# Fitting a nanobody to a DUF1871 protein

The surface this nanobody covers is a patchwork of helices and loops, with acidic side chains lying among nonpolar ones. It belongs to our target, a DUF1871 domain-containing protein from Bacillaceae.

Target sequence: MDKTVKLNIELGGILREWDPFAVGSDFYDTESADAIYAVHQLDDADQLAARIKEIYEFSFDAELSFENCRPIAVRLLQVKHHSACEL

Starting nanobody: QVQLQESGGGSVQAGGSLTLSCAASGYTSSIRAYGWFRQAPGKENEGVAAIFTRNGRTTYADSVKGRFTISRDNAKDTVYLRMNSLKPEDTAIYYCASADIGKSPGALFQYWGQGTQVTVSS

Computed backbone of the complex, before any changes:
Amino acid sequence: MDKTVKLNIELGGILREWDPFAVGSDFYDTESADAIYAVHQLDDADQLAARIKEIYEFSFDAELSFENCRPIAVRLLQVKHHSACEL
Amino acid sequence: QVQLQESGGGSVQAGGSLTLSCAASGYTSSIRAYGWFRQAPGKENEGVAAIFTRNGRTTYADSVKGRFTISRDNAKDTVYLRMNSLKPEDTAIYYCASADIGKSPGALFQYWGQGTQVTVSS
């Protein structure tokens, strides 16, 4: 299995655990895909958290605090950086 | 301040189709999303499909993707769930729900209908 595919599967699993609007874990497929793309583009936790906030708020037309988004951003980046070290 | 009324439930053989309707009344201009949820006997309530009013985006539970379609008639404040290729495991009470501009901590969907029974026999 390709390294990038393995990483994306792990990131997707983490994002599926996150249900910030309590609508059900299956309801975020588009947002999860956009968030995974953002993980590949950003290495700063605050920048990633802000991007995740934008993605989810736009899709659901609802407020989601930066403080709610930062922990998931940190975890996603930890996974990305750990994956790079396991070569 | 939003009332939701489901209709269109009933019994159908496996492989059949049904379309559920949900009529919204009250302060419907504040509705941001409509959802369909279902609860089978002895199971937890689960999300089935949602449609967002700003951009018309839809999303579906994995178990119904490709078989169910949510749609909306904005002029009538009505949301539909067309269910094709029904299976016995789709048997449940189906609830319409809506999400409002207003916020409270927790769940996005705050208004709920009374439910309509769907029964799929093998």

Every structure and outcome here comes from comparing computed predictions, and none has been measured. Residues are numbered sequentially along each chain, without an antibody numbering scheme. Each candidate is built from, and judged against, the best design so far, which we call the reference.

## 1. A107P

Is A107P a gain, a loss or neutral for predicted binding? A gain. The starting nanobody has no dependable placement on the target, whereas this candidate has one, with Pro107 of its CDR3 loop resting on target Ala22. Proline restricts the backbone and offers a nonpolar ring, so it may both shape the loop and suit this small side chain. This becomes the reference.

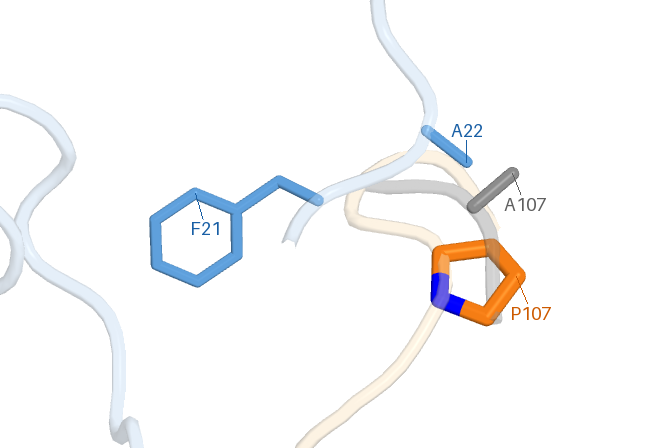
A107P beside target Phe21 and Ala22, with the old side chain gray, the new one orange and target residues blue. These views use one predicted model apiece and draw its polar contacts as dashes; only those that persist from model to model count as bonds in the text.

## 2. R32Y/G106F

Would you expect R32Y/G106F to improve on the reference? No, it is predicted to be a large step backward. In the reference, binder Arg32 hydrogen-bonds to the backbone of target Asp61 and lies against Asp61 and Ala62, while binder Gly106 grazes target Pro20 and Phe21. With both aromatics, the placement becomes uncertain. Either lost charge near an aspartate or added bulk in CDR3 could be responsible.

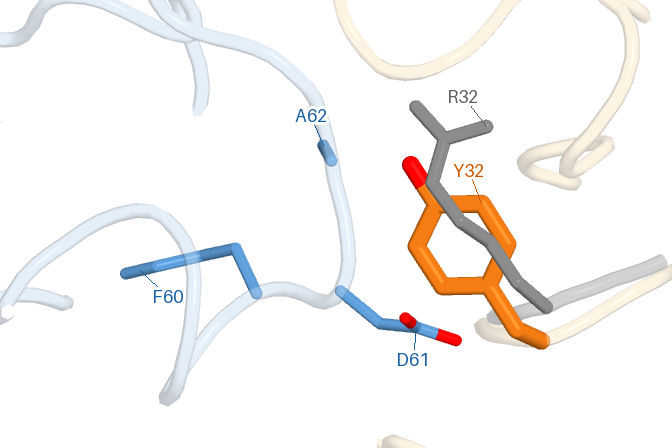
R32Y near target Phe60, Asp61 and Ala62.

## 3. G106T

True or false: G106T weakens predicted binding? True, it is expected to bind less well. Binder Thr106 only brushes target Pro20 and Ala22, much as glycine brushes Pro20 and Phe21. The binder's Leu108 gains contact with target Phe60, but its Pro105 and Pro107 come away from target Ser65 and Ala22. A branched side chain between two prolines may disturb their seating.

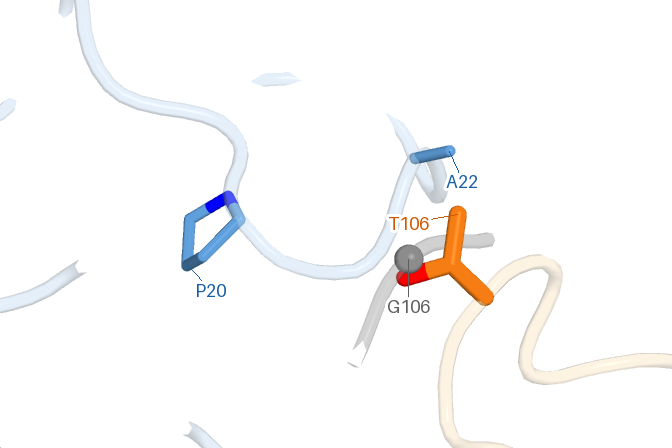
G106T beside target Pro20 and Ala22.

## 4. P105L/L108E

How would you label P105L/L108E: gain, loss or neutral? A large predicted loss. In the reference, binder Pro105 rests on target Leu64 and Ser65. Binder Leu108 sits against target Phe21 and Val23, with a hydrogen bond joining its backbone to that of Phe21. The candidate has no reliable fit. Glutamate seems poorly suited to that greasy patch, although removing the proline could also matter.

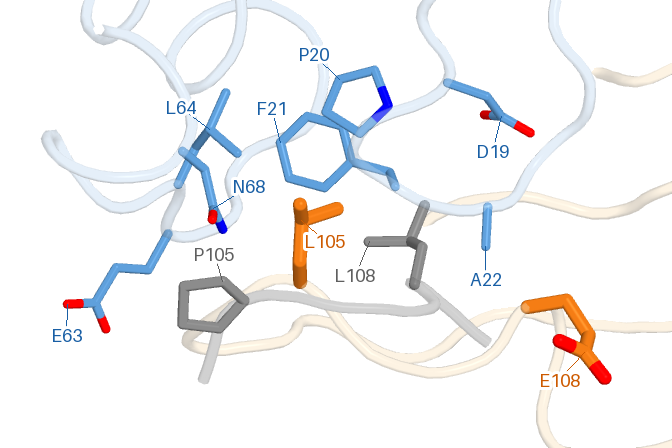
P105L/L108E among target residues including Phe21, Leu64 and Asn68.

## 5. R57Y

Is R57Y predicted to be an improvement? Yes, it is. Binder Arg57, in CDR2, forms a salt bridge with target Glu31 and a hydrogen bond to the backbone of target Ser59. Tyrosine instead hydrogen-bonds to Glu31 and lies against both residues, which suggests that a ring with a polar tip suits this spot better than a flexible charge.

Elsewhere, the binder gains a salt bridge from Arg32 to target Asp61, and its Thr59 and Ala61 engage target Phe27, while some other packing is lost. Tyr57 is carried forward.

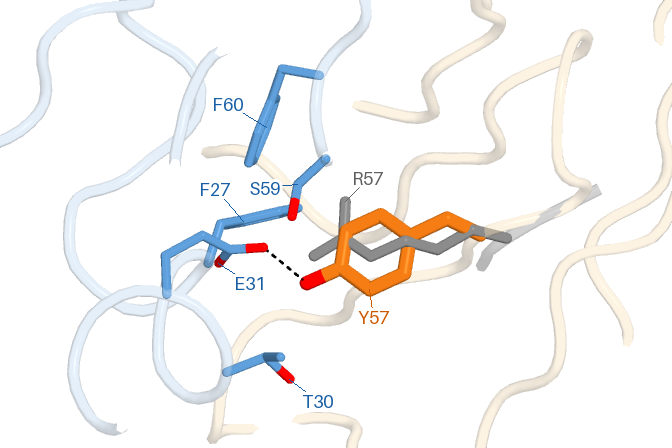
R57Y with target Phe27, Thr30, Glu31, Ser59 and Phe60.

## 6. F52L/G106K

True or false: with F52L/G106K, the nanobody is expected to bind less well? True, and by a wide margin. The reference sets its Phe52, in CDR2, against target Phe60, and its Gly106 shares a backbone hydrogen bond with target Pro20. The candidate cannot be placed with confidence. Both contact sites change together, so this comparison cannot divide the blame.

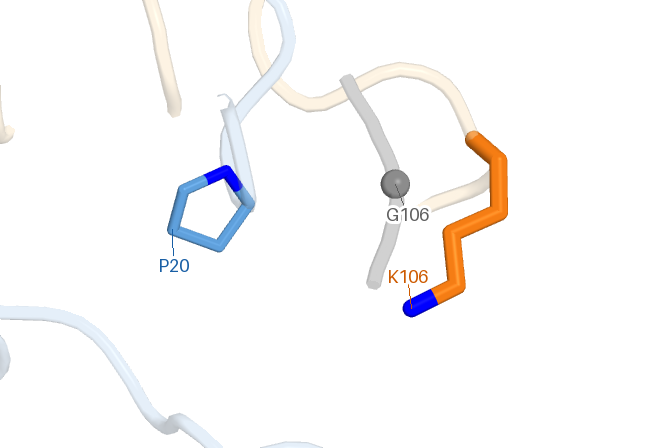
G106K near target Pro20, with the variant laid onto the earlier design's pose.

## 7. A33G/I101P

Gain, loss or neutral for A33G/I101P? A predicted gain. Neither binder position, 33 in CDR1 or 101 in CDR3, touches the target consistently before or after. Elsewhere, binder Tyr57 reaches target Thr30 and binder Leu108 reaches target Phe60, while binder Pro107 leaves target Ala22. Glycine and proline alter backbone freedom, so the benefit may come through loop shape. Neither earns the credit alone, and both enter the reference.

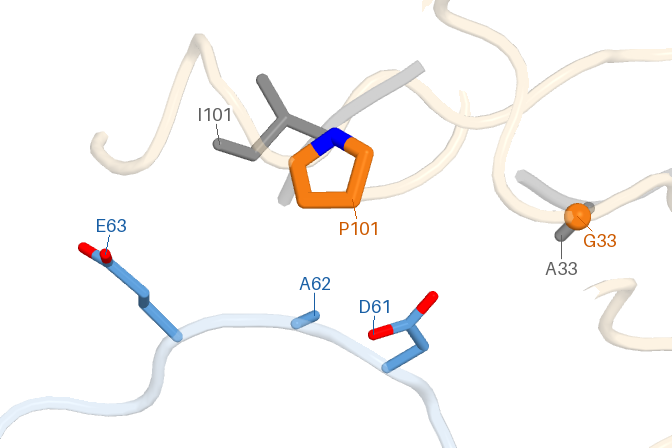
A33G/I101P with target Asp61, Ala62 and Glu63.

## 8. F52L/L108V

Does F52L/L108V improve on the reference? No, predicted binding falls sharply. The reference's Phe52 and Leu108 both meet target Phe60, and the leucine also touches target Phe21. The replacements remain hydrophobic, yet no dependable arrangement emerges. Perhaps reshaping two neighbours of the same target ring leaves it poorly covered.

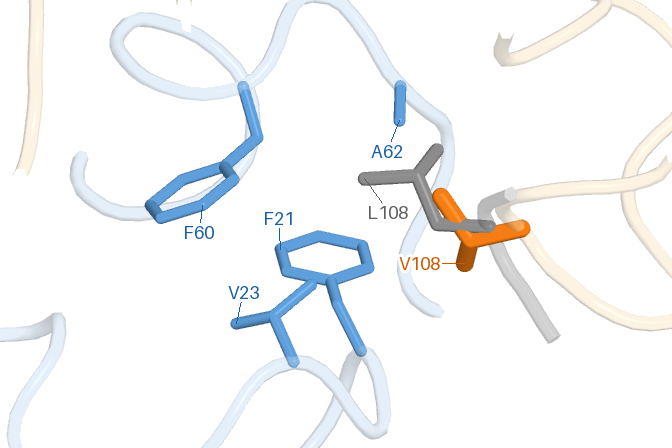
L108V overlaid on the earlier design's pose, with target Phe21, Val23, Phe60 and Ala62.

## 9. Y57R

True or false: Y57R falls short of the reference in predicted binding? True, far short. Binder Arg57 forms a salt bridge with target Glu31 and touches Ser59, but lacks tyrosine's packing against target Thr30 and Glu31. The binder's Thr59 and Ala61 also lose their packing with target Phe60 and Phe27, respectively. Pairing opposite charges apparently cannot replace the fit of the tyrosine.

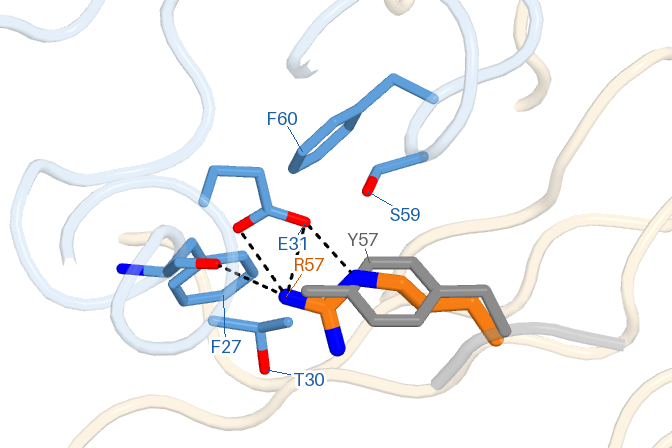
Y57R among target residues including Thr30, Glu31 and Ser59.

## 10. F52W/P101L

Would you call F52W/P101L a gain, a loss or neutral? A heavy loss in the prediction. The contact between binder Phe52 and target Phe60 gives way to an unresolved placement. Tryptophan may crowd that site, while leucine could loosen CDR3 even though binder Pro101 makes no lasting target contact.

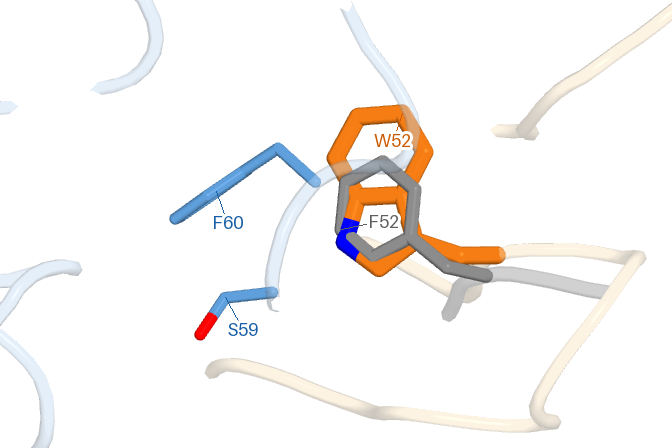
F52W beside target Ser59 and Phe60.

## 11. F52I/G102R

Can we expect an improvement from F52I/G102R? No, the computed result is a major setback. Binder Phe52 leans on target Phe60, whereas binder Gly102 has no regular partner, and the candidate finds no convincing fit. It is tempting to blame the residue that touches the target, but replacing a loop glycine with a long, charged arginine could be just as disruptive.

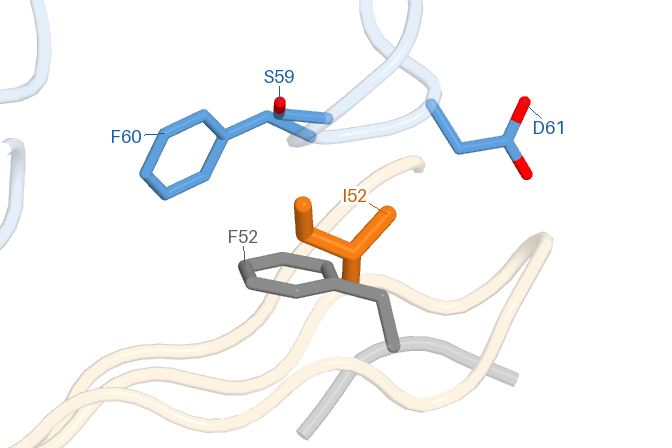
F52I with target Ser59, Phe60 and Asp61.

## 12. F52S/Y57H

True or false: F52S/Y57H lowers predicted affinity? True, greatly. Serine offers little nonpolar surface where binder Phe52 meets target Phe60. Histidine has a shorter reach than binder Tyr57, which spans target Thr30, Glu31 and Ser59. Either difference might explain why the nanobody's position is now in doubt.

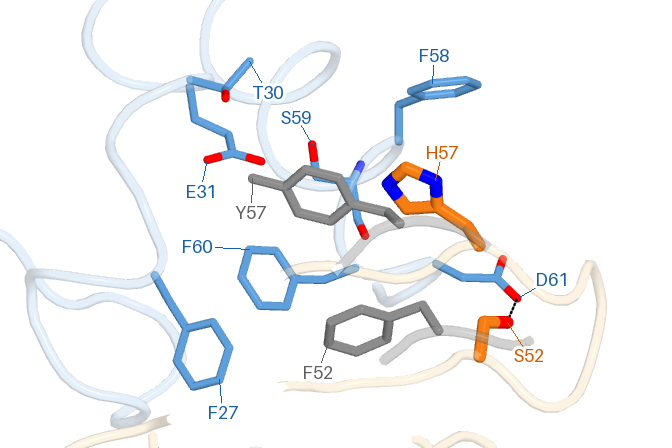
F52S/Y57H among target residues including Glu31, Ser59 and Phe60.

## 13. Y57F/L108K

Where does Y57F/L108K belong: gain, loss or neutral? It is a large predicted loss. Phenylalanine lacks the hydroxyl that binder Tyr57 can offer target Glu31, and lysine brings a charge to where binder Leu108 meets target Phe21 and Phe60. No trustworthy complex results. Both changes look costly, so we cannot read off the value of the hydroxyl alone.

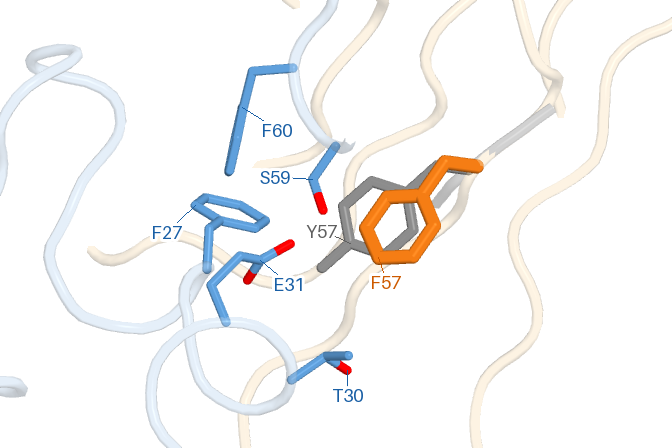
Y57F with target Phe27, Thr30, Glu31, Ser59 and Phe60.

## 14. F52N/Y57L

Is F52N/Y57L likely to outdo the reference? No, it is predicted to fare far worse. A polar amide replaces the binder's ring beside target Phe60, and the leucine side chain cannot reproduce the hydrogen bond to target Glu31. The docking becomes unreliable, plausibly because each site receives a side chain of unsuitable polarity.

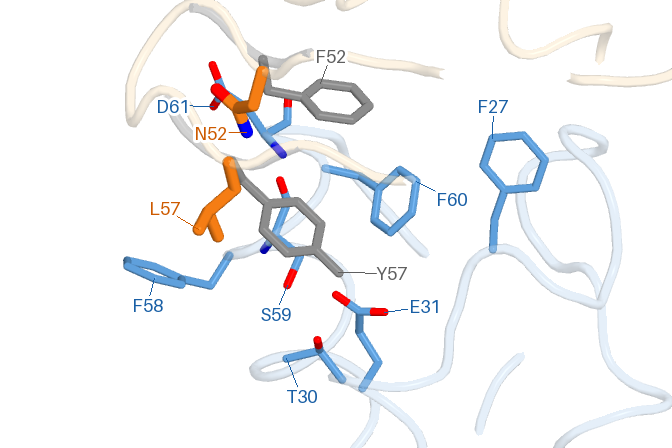
F52N/Y57L laid onto the earlier design's pose, near target Glu31, Ser59 and Phe60.

## 15. F52I/S104D

True or false: with F52I/S104D, the nanobody no longer matches the reference in predicted binding? False; it is now expected to bind better. Binder Ile52 rests on target Phe60 as phenylalanine does, and Asp104 in CDR3, like serine, only skims target Glu63. The binder's Arg32 and Leu108 lose packing against target Asp61 and Phe60, respectively.

These contacts do not explain the gain. They do show that position 52 need not be aromatic, which casts suspicion on G102R in candidate 11. Both changes join the reference.

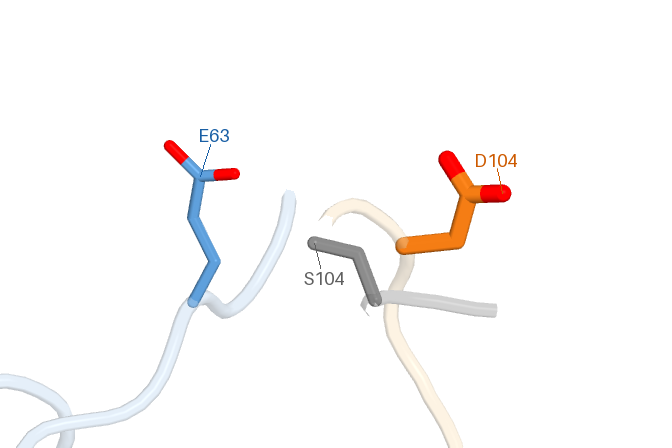
S104D beside target Glu63.

## 16. I52W

Is I52W a gain, a loss or neutral? A severe predicted loss. Binder Ile52 fits against target Phe60, but with tryptophan the nanobody has no clear seat. This time the change stands alone, so the cost belongs to position 52. The double ring is probably too large or awkwardly shaped for the space.

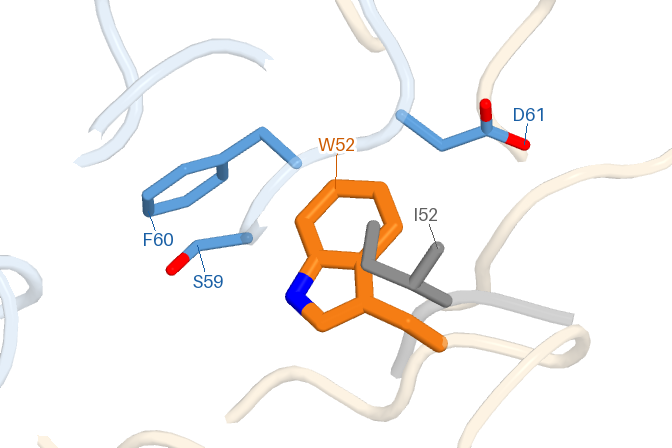
I52W with target Ser59, Phe60 and Asp61.

## 17. I52K/R54S

Would you predict an improvement with I52K/R54S? No, the modelled outcome is a long step backward. Lysine introduces a charge where binder Ile52 meets target Phe60. Serine removes the CDR2 arginine that lies along target Asp61 and forms a salt bridge with it. Either could account for the lack of a credible complex.

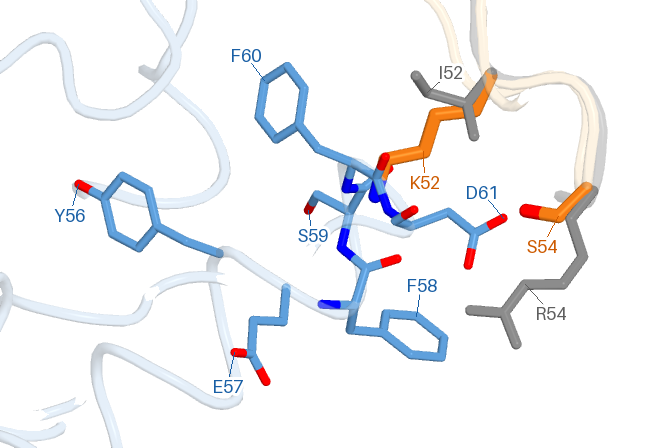
I52K/R54S overlaid on the earlier design's pose, near target Ser59, Phe60 and Asp61.

## 18. Y57R/D104S

True or false: Y57R/D104S is expected to bind less well than the reference? True, much less well. Binder Arg57 pairs with target Glu31 but gives up tyrosine's packing against target Glu31, Ser59 and Phe60. Binder Ser104 now rests on target Glu63 and hydrogen-bonds to its backbone, and binder Arg32 regains packing with target Asp61, yet these do not compensate. Given candidate 9, Y57R is the likelier cause.

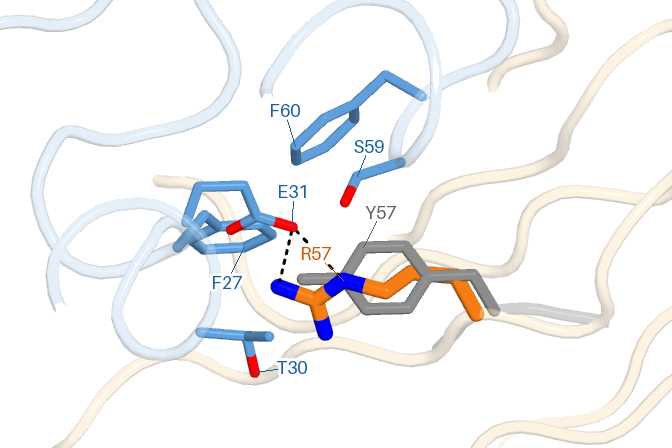
Y57R among target residues including Glu31, Ser59 and Phe60.

## 19. T53L/G106K

Gain, loss or neutral for T53L/G106K? Neutral, with predicted binding about the same, so the reference stays. Binder position 53, in CDR2, has no consistent target partner with either side chain, and binder Lys106 gives up only glycine's faint touch on target Pro20 and Phe21. Glycine is therefore not essential here. That hints at F52L as the trouble in candidate 6, although the surrounding sequence differs.

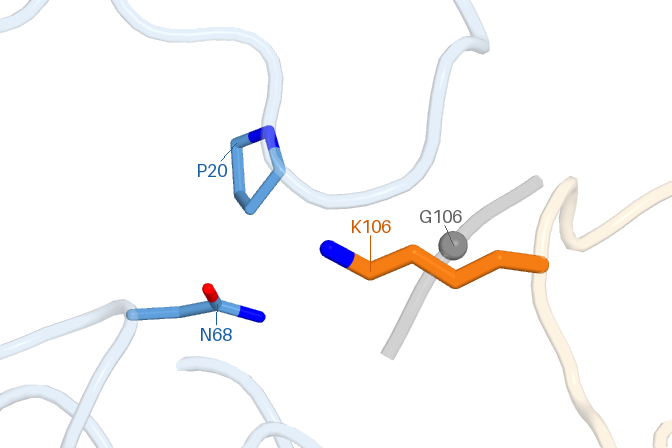
G106K with target Pro20 and Asn68.

## What does this target want from a binder?

The best design overall is candidate 15, carrying A33G/F52I/R57Y/I101P/S104D/A107P. It is predicted to bind far better than the start, with a confidently modelled interface.

Final sequence: QVQLQESGGGSVQAGGSLTLSCAASGYTSSIRGYGWFRQAPGKENEGVAAIITRNGYTTYADSVKGRFTISRDNAKDTVYLRMNSLKPEDTAIYYCASADPGKDPGPLFQYWGQGTQVTVSS

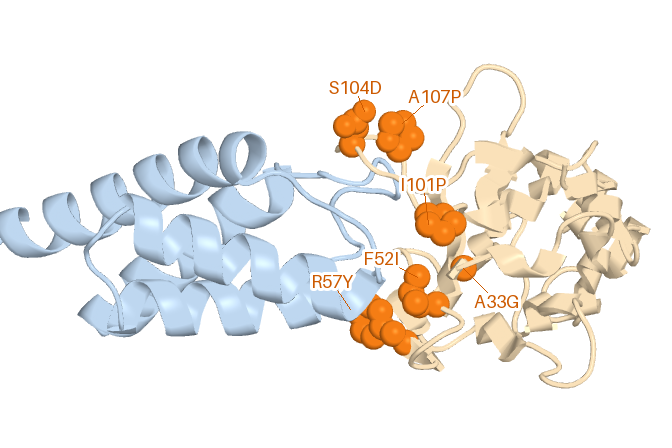
The whole final complex, with the target pale blue, the binder pale orange and side chains that differ from the start as orange spheres.

In CDR2, the predictions most clearly favor tyrosine over arginine at 57, where it hydrogen-bonds to target Glu31 and lies against Glu31, Ser59 and Phe60. At binder position 52 they favor a hydrophobic side chain that fits target Phe60, either phenylalanine or, alongside Asp104, isoleucine. Leucine there appears only in losing pairs.

In CDR3, they favor nonpolar cover for the target loop from Phe21 to Val23. Binder Pro107, beneficial on its own, meets target Ala22. Binder Leu108 lies on target Phe21 and Val23 and adds a backbone hydrogen bond, while binder Phe109 also touches Val23. Nearby, binder Pro105 rests on target Ser65 and Asn68. The binder's Gly33 and Pro101 are favored as a pair, possibly for their effect on loop shape.

Polar contacts complete the modelled interface, though none of the following is tested alone. Binder Arg32 and Arg54 form salt bridges with target Asp61. Binder Asn55 hydrogen-bonds to the target backbone at Phe58 and Ser59, and binder Thr59 does so at Phe27. From the nanobody's framework, Ala61 touches target Phe27, while Asp62 and Lys65 pair with target Arg16 and Asp29, respectively, despite like charges nearby.

The predictions argue directly against tryptophan at binder position 52, arginine at 57 and threonine at 106. More tentatively, since the evidence comes from paired changes, they disfavor polar or charged side chains at 52, charged or smaller ones at 108, and removing either arginine that faces target Asp61.